Side-chain replacements in a minibinder against a bacterial CENP-V/GFA domain-containing protein

Our starting design is a 77-residue minibinder that lays its second helix across a bacterial CENP-V/GFA domain-containing protein, with its first helix supporting from the side. Every structure and binding outcome here is predicted by computation, and none is measured.

The target: MSDSATRRSGRCLCGAVSFSVSVPRAKFSICHCSMCRRWSAGPFMAVHCKTDLEFADPEPVGWYESSAWAERGFCSRCGTSLFYRLSNSPEGMLAVSAEAFDDKDDLELKQHIYVDQQPSRYAFADDAPRLTEAEVLAKFGITPQGE

The starting binder: GERERERERLAEKREEIRRVRKFMRPMAREAMRAVRRSGGASRRRARHGLQEVIFTMLLWYLFLDDNDEDEKVFLEQ

Here is the predicted structure of the unmutated complex.
Amino acid sequence: MSDSATRRSGRCLCGAVSFSVSVPRAKFSICHCSMCRRWSAGPFMAVHCKTDLEFADPEPVGWYESSAWAERGFCSRCGTSLFYRLSNSPEGMLAVSAEAFDDKDDLELKQHIYVDQQPSRYAFADDAPRLTEAEVLAKFGITPQGE
Amino acid sequence: GERERERERLAEKREEIRRVRKFMRPMAREAMRAVRRSGGASRRRARHGLQEVIFTMLLWYLFLDDNDEDEKVFLEQ
């Protein structure tokens, strides 16, 4: 029961980064924040994974410290944007590009986040929930003033 | 019984959510404080940090809360 997560394999565009990881739920979120859009050349379609990421060869994996809180992983050979993780956190958190998985057609869109930063020049046709920064803070019991 | 196992699963999920909130709330508050105290180029860097903390919060919290509809229906019975 507690190990219901399915391991999934994936790769970068050129194949030099080849990985596997446990995916507890076959769902992804779309982040429209400015950092994700710049980093992934479009909104980032992120799958929340366990922290048991394993590589066939870790050498071509690059990590960029995108803030004091997190790193973004990519293939150093082809540039594919792949991973997002918390820096120096014992709790850990890992998100993987939904498009990096070998079998991905069953991944279901769960929600959009940071729609308050979504450019007006595009829209998605789905009906999944759209969340702003303030709405996410509210889900954690934090006011807009940081209370 | 079957209902007791269901309640135990829900209790474990709620405890995990509580742990995630307890871990993430201080990070979010510190990131928001950094934005309020920053200016110029440091404000952009601080805002970037807040955006990533918010992204992390959502990925953890909403995935943990995946079965809310089932829980609401069950509790209302």

The second helix runs from the target's Met35 and Arg72, past its Tyr84 and Ile113, to the loop around its Lys27. The first helix rests on target Trp69 and Phe140. Each mutant is built on the current lead, initially this design, and its replacements are kept only if predicted binding improves.

1. We begin with Arg29Asn/Phe63Tyr. Binder Arg29 hydrogen-bonds to the backbone of target Gly146, and binder Phe63 touches target His48. Next to the current lead, this variant is predicted to bind about equally well. Asn29 loses its bond, while Tyr63 gains one to target Lys50, so the effects may cancel or both be small.

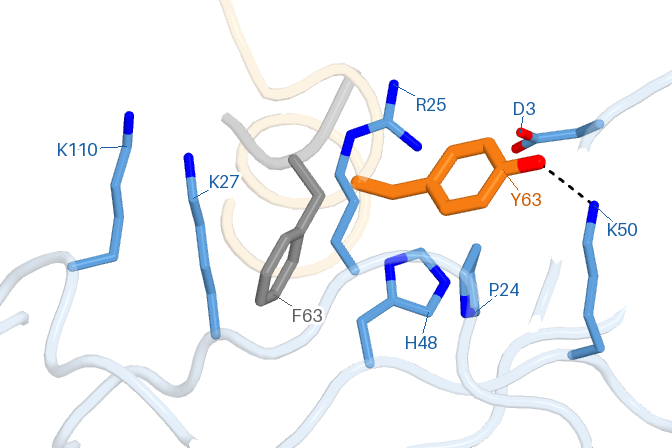
Phe63Tyr, with the old side chain gray, the new one orange, and target residues including Pro24, His48 and Lys50 blue. In every panel, a dashed line is a polar contact in that particular model; the text follows the consensus of the predictions, so the two can differ.

2. In Met24Ile/Glu52Tyr, the methionine lies against target Phe140, while the glutamate hydrogen-bonds to target Ser66 and Ser67 and pairs with Arg72. This form is predicted to grip less tightly. Ile24 finds no steady contact, and Tyr52 loses the salt bridge and the Ser67 bond. That polar site probably prefers a carboxylate, though either replacement could be responsible.

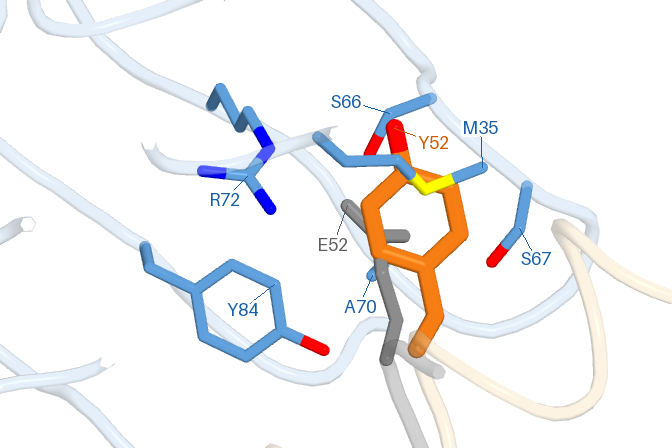
Glu52Tyr with target Ser66, Ser67, Arg72 and Tyr84.

3. Tyr61Leu replaces a ring resting on target Lys139 and Phe140. Carrying it, the binder is expected to attach about as firmly. Leucine keeps both contacts, which suggests that a smaller hydrophobic side chain can do the same job.

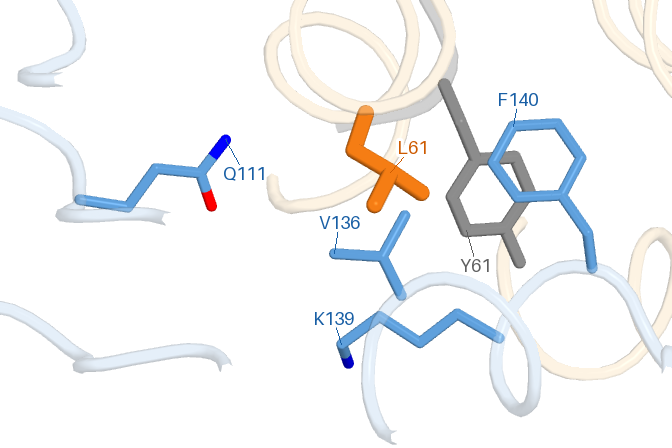
Tyr61Leu with target Lys139 and Phe140.

4. Now consider Glu52Asp/Leu59Gln. The glutamate pairs with target Arg72, and the leucine touches target Met93 and Ala95. I'd call this a big predicted winner, and it becomes the current lead. Asp52 keeps the salt bridge and both serine bonds with a shorter side chain, while Gln59 adds a hydrogen bond to target Ser29. A better polar fit is plausible, but we can't divide the credit.

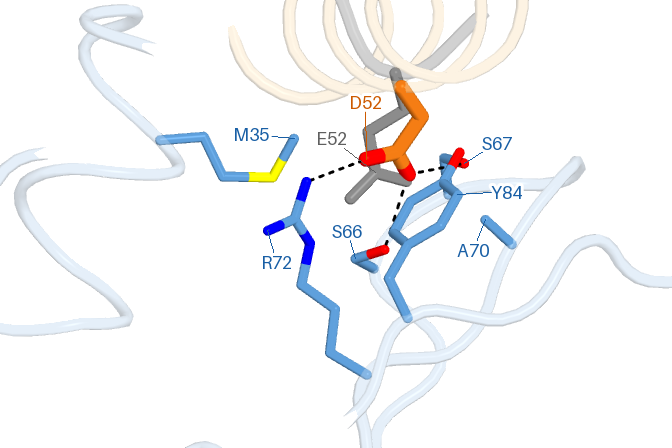
Glu52Asp with target Ser66, Ser67, Arg72 and Tyr84.

5. Ile54Val/Leu75Asn changes an isoleucine nestled among target Ile113, Tyr114, Glu133, Val136 and Leu137, and a third-helix leucine touching target Lys139. The model expects binding to hold. Val54 keeps all those neighbours except Ile113, and Asn75 has no lasting contact. Valine apparently covers enough of this largely hydrophobic patch.

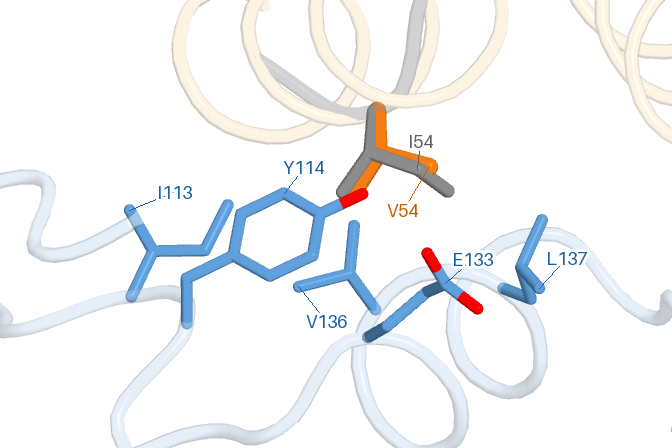
Ile54Val with target Ile113, Tyr114, Val136 and Leu137.

6. In Leu58Tyr/Gln59His, the leucine touches target Ile113 and the glutamine bonds to target Ser29. Against the current lead, this variant is predicted to bind worse. Tyr58 reaches more neighbours and hydrogen-bonds to target Gln111, and His59 retains the serine bond. Those contacts don't explain the decline, though two rings may crowd this stretch.

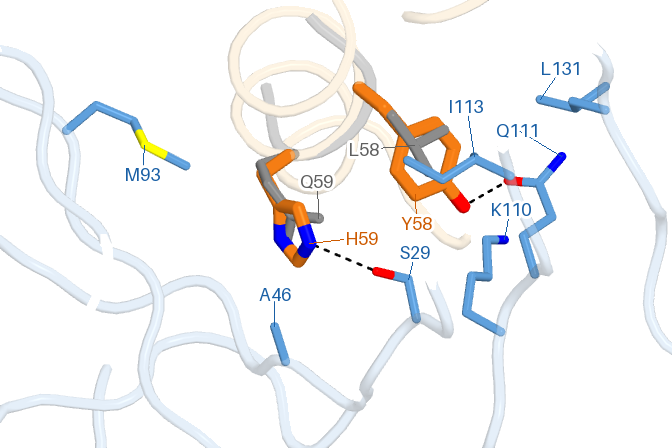
Leu58Tyr/Gln59His with target Ser29, Met93, Gln111 and Ile113.

7. Here is Phe63Tyr alone, changing a ring that lies against target Pro24, Arg25 and His48. The modelled grip is about as tight as before. Tyrosine preserves that packing and hydrogen-bonds to target Lys50, perhaps gaining little because water competes for both partners.

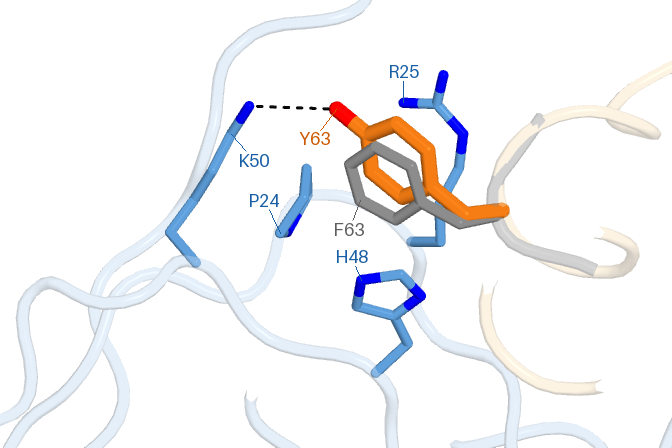
Phe63Tyr with target Pro24, Arg25, His48 and Lys50.

8. Ile54Gly removes the side chain sitting among target Ile113, Tyr114, Glu133, Val136 and Leu137. With it, the binder is expected to attach less firmly. Glycine only grazes target Tyr114 and Val136. Unlike valine, it probably leaves the patch uncovered, and it may also loosen the helix.

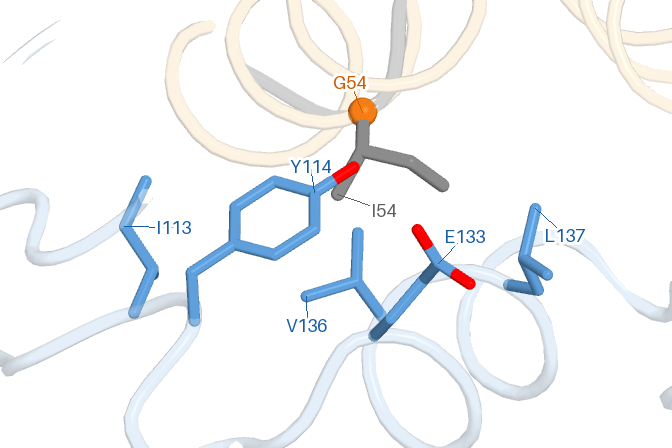
Ile54Gly with target Tyr114, Glu133, Val136 and Leu137.

9. In Leu50Phe/Tyr61Trp, the leucine touches target Glu133, and the tyrosine both touches and hydrogen-bonds to target Lys139. I'd call this a loser for predicted binding. Phe50 adds contact with target Leu137, Trp61 loses the hydrogen bond, and binder Arg21 lets go of target Lys139 and Phe140. Since leucine is tolerated at 61, added bulk at either position seems a likelier cause than the missing hydroxyl.

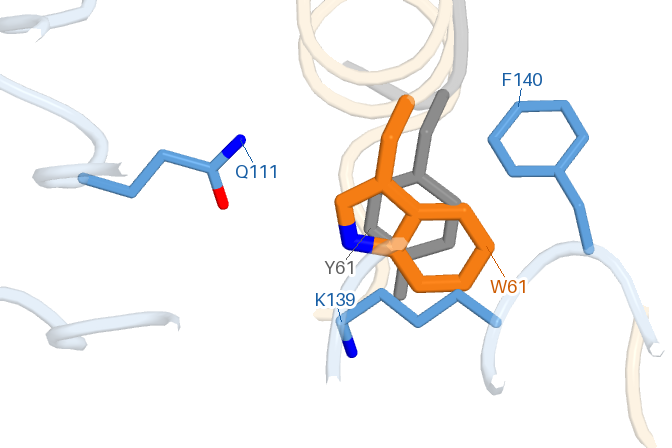
Tyr61Trp with target Gln111, Lys139 and Phe140.

10. Take Arg25Met/Phe63Arg. The binder's Arg25 bonds to the backbone of target Phe140 and Gly141, while its Phe63 meets the target's Pro24, Arg25 and His48. The model expects binding to fall. Met25 touches target Phe140 and Ile142 without those bonds, and Arg63 keeps only the histidine contact while approaching target Lys50. Lost bonds and charge repulsion could both contribute.

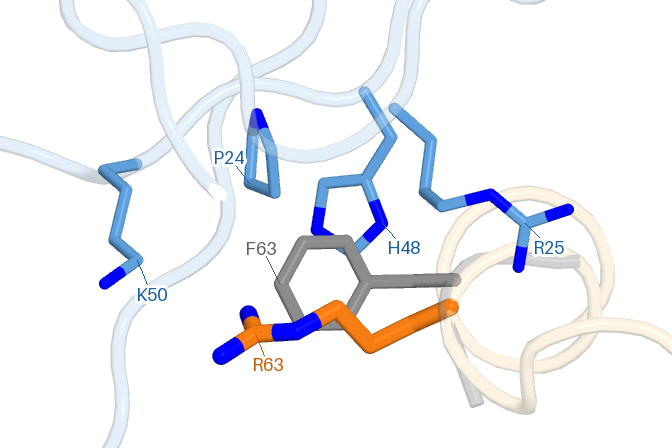
Phe63Arg with target Pro24, Arg25, His48 and Lys50.

11. Arg21Lys changes a first-helix residue that leans on target Phe140 and bonds to the backbone there and at Lys139. Next to the current lead, this variant is predicted to bind better, so we carry it forward. Lys21 keeps the packing but shows neither bond in this structure. The gain belongs to this replacement, although the contacts offer no clear reason.

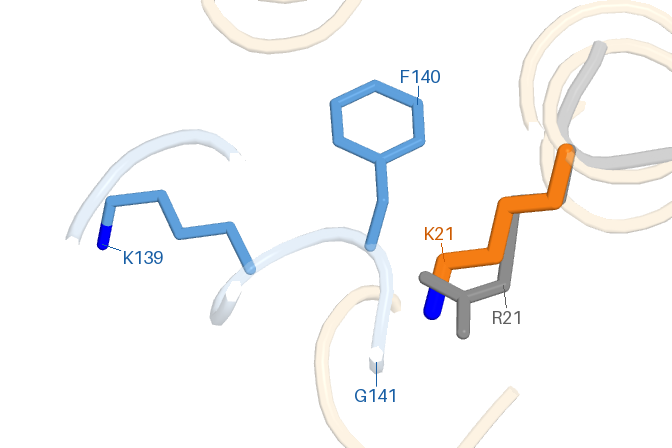
Arg21Lys with target Lys139, Phe140 and Gly141.

12. On this new background comes Phe63Tyr, where the phenylalanine still meets target Pro24, Arg25 and His48. This form is computed to grip about as tightly. The hydrogen bond to target Lys50 appears again, and again seems to add little to the ring's packing.

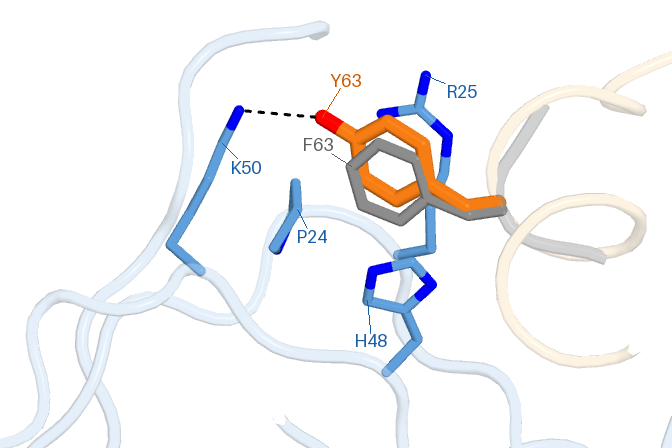
Phe63Tyr beside target Pro24, Arg25, His48 and Lys50.

13. In Lys13Tyr/Tyr61Asp, the lysine sits near the like charge of target Arg25, and the tyrosine bonds to target Lys139. Carrying both replacements, the binder is expected to attach far less firmly. Tyr13 has no stable partner, Asp61 loses the hydrogen bond, and binder Phe74 parts from target Lys139. A short, charged side chain may suit 61 poorly, though position 13 could share the blame.

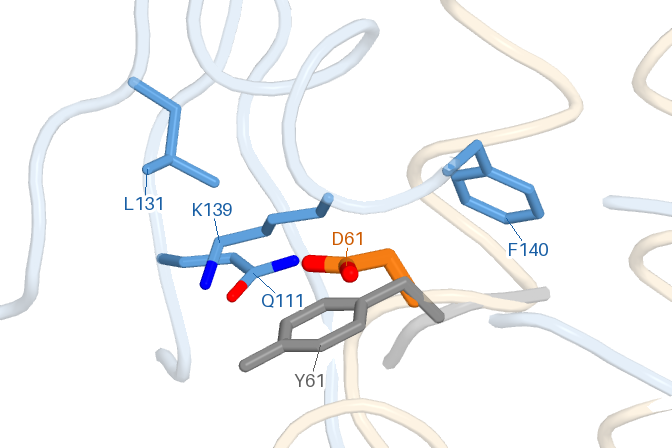
Tyr61Asp with target Leu131, Lys139 and Phe140.

14. His48Trp/Leu50Glu changes binder residues touching target Met35 and Glu133, respectively. On the prediction, I'd call it a loser. Trp48 keeps its contact and also reaches target Tyr64, but Glu50 puts a negative charge beside target Glu133. Repulsion is a reasonable guess, with tryptophan's bulk another possibility.

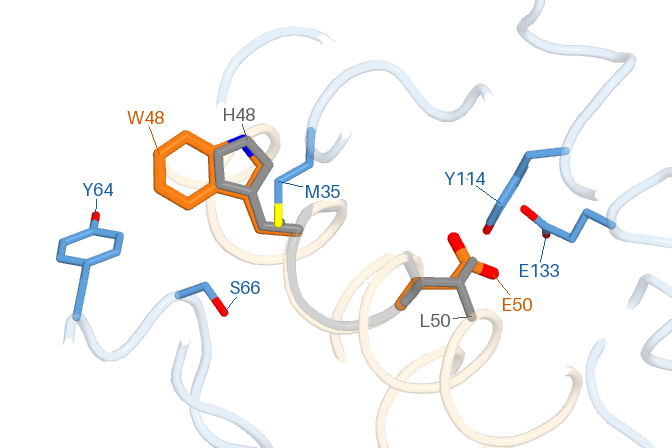
His48Trp/Leu50Glu with target Met35, Tyr64 and Glu133.

15. In Leu58Ala/Asp65Thr, the leucine rests on target Gln111 and Ile113, while the aspartate, in a loop, just brushes target Lys27. The model expects binding to rise, and this becomes the current lead. Ala58 touches target Ile113 and Val136, and backbone hydrogen bonds join it to target Gln111 and join binder Thr65 to target Lys27. A smaller side chain may let the helix settle closer, but either replacement could supply the gain.

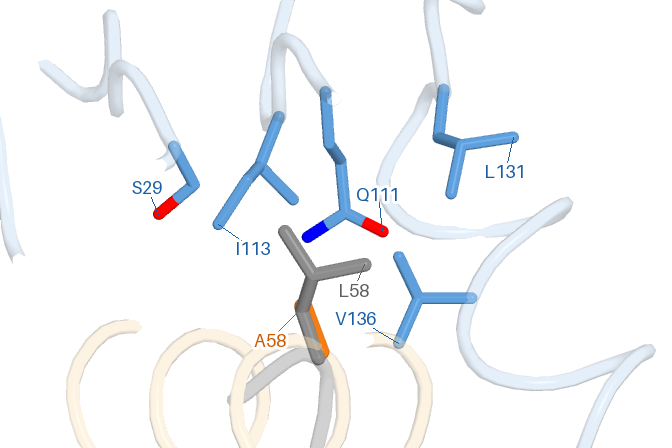
Leu58Ala with target Gln111, Ile113 and Val136.

16. Met32Leu changes a first-helix residue spanning target Leu137, Ile142, Pro144 and Gly146. Beside the current lead, this variant is predicted to bind about equally well. Leucine keeps only target Leu137, suggesting that methionine's reach along the target's tail adds little.

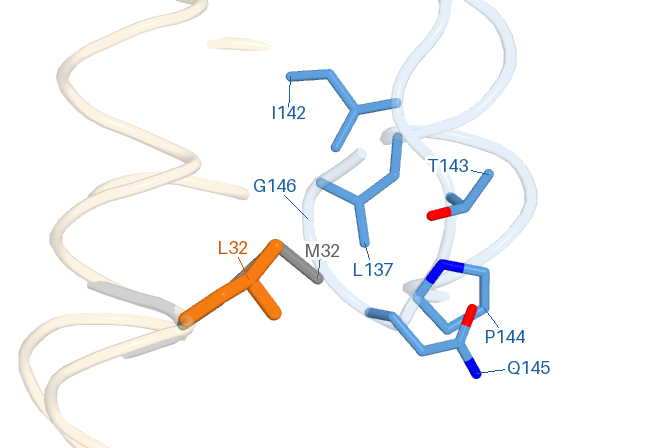
Met32Leu with target Leu137, Ile142, Pro144 and Gly146.

17. In Met27Ala/Asp52Glu, the methionine touches target Trp69 and Leu86, and the aspartate engages target Ser66, Ser67 and Arg72. This form's predicted grip is essentially unchanged. Ala27 still meets the tryptophan, and Glu52 keeps the polar network. Either acid seems acceptable, hinting that Gln59 matters more in the fourth mutant, though nothing isolates it.

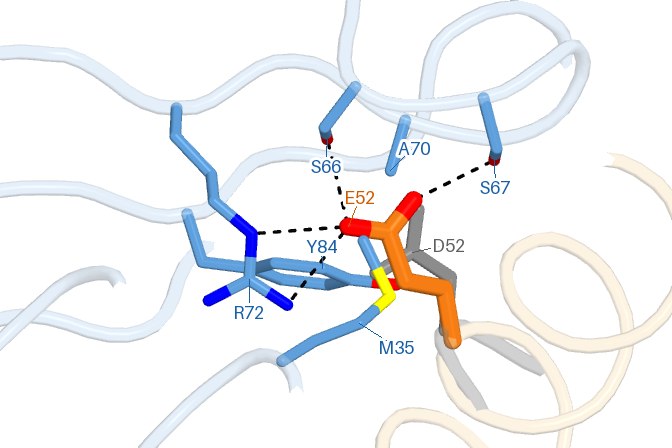
Asp52Glu with target Ser66, Ser67, Arg72 and Tyr84.

18. Phe55Ala/Leu62Met changes a ring surrounded by target Cys31, Phe44, Ala46, Tyr84, Met93 and Ala95, and a leucine against target Lys27, Lys110 and Gln111. Carrying these, the binder is expected to attach with roughly equal firmness. Ala55 merely skims target Ile113, while Met62 adds target Phe28 and Ser29. Methionine may compensate, but the contacts don't explain why vacating that pocket costs so little.

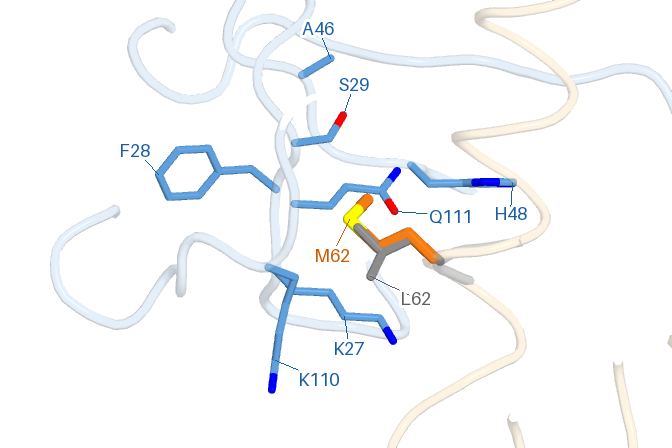
Leu62Met with target Lys27, Phe28, Ser29, Lys110 and Gln111.

The best design overall is mutant 15, which carries Arg21Lys/Glu52Asp/Leu58Ala/Leu59Gln/Asp65Thr and is predicted to bind far better than the start.

Its sequence: GERERERERLAEKREEIRRVKKFMRPMAREAMRAVRRSGGASRRRARHGLQDVIFTMAQWYLFLTDNDEDEKVFLEQ

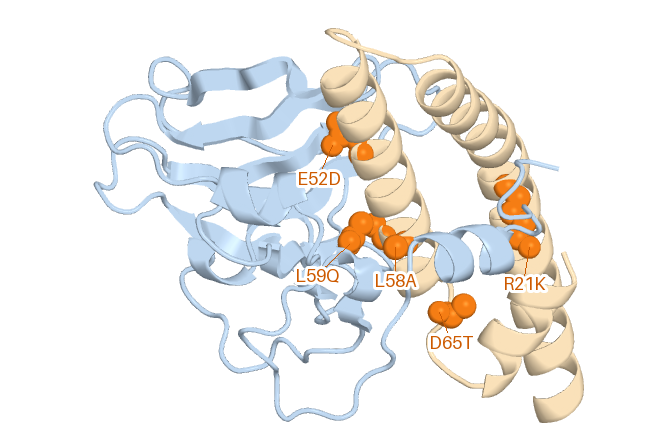
The whole final complex, with the target pale blue, the binder pale orange and side chains that differ from the start as orange spheres.

So what does this target want? The predictions favor a second helix that matches its polar and hydrophobic patches in turn. That means an acid at 52 for target Ser66, Ser67 and Arg72, and isoleucine or valine at 54 for target Tyr114, Val136 and Leu137. It means tyrosine or leucine at 61 beside target Lys139, and phenylalanine or tyrosine at 63 against target His48. They also favor lysine at 21 and, on the evidence of paired replacements, alanine at 58, glutamine at 59 facing target Ser29, and threonine at 65. Binder Phe55 fills a hydrophobic pocket, yet appears dispensable when 62 is methionine.

The predictions disfavor glycine at 54. Less certainly, because these come in pairs, they disfavor tyrosine at 52, rings at 58 and 59, added bulk at 50 and 61, aspartate at 61, and like charges facing target Lys50 or Glu133.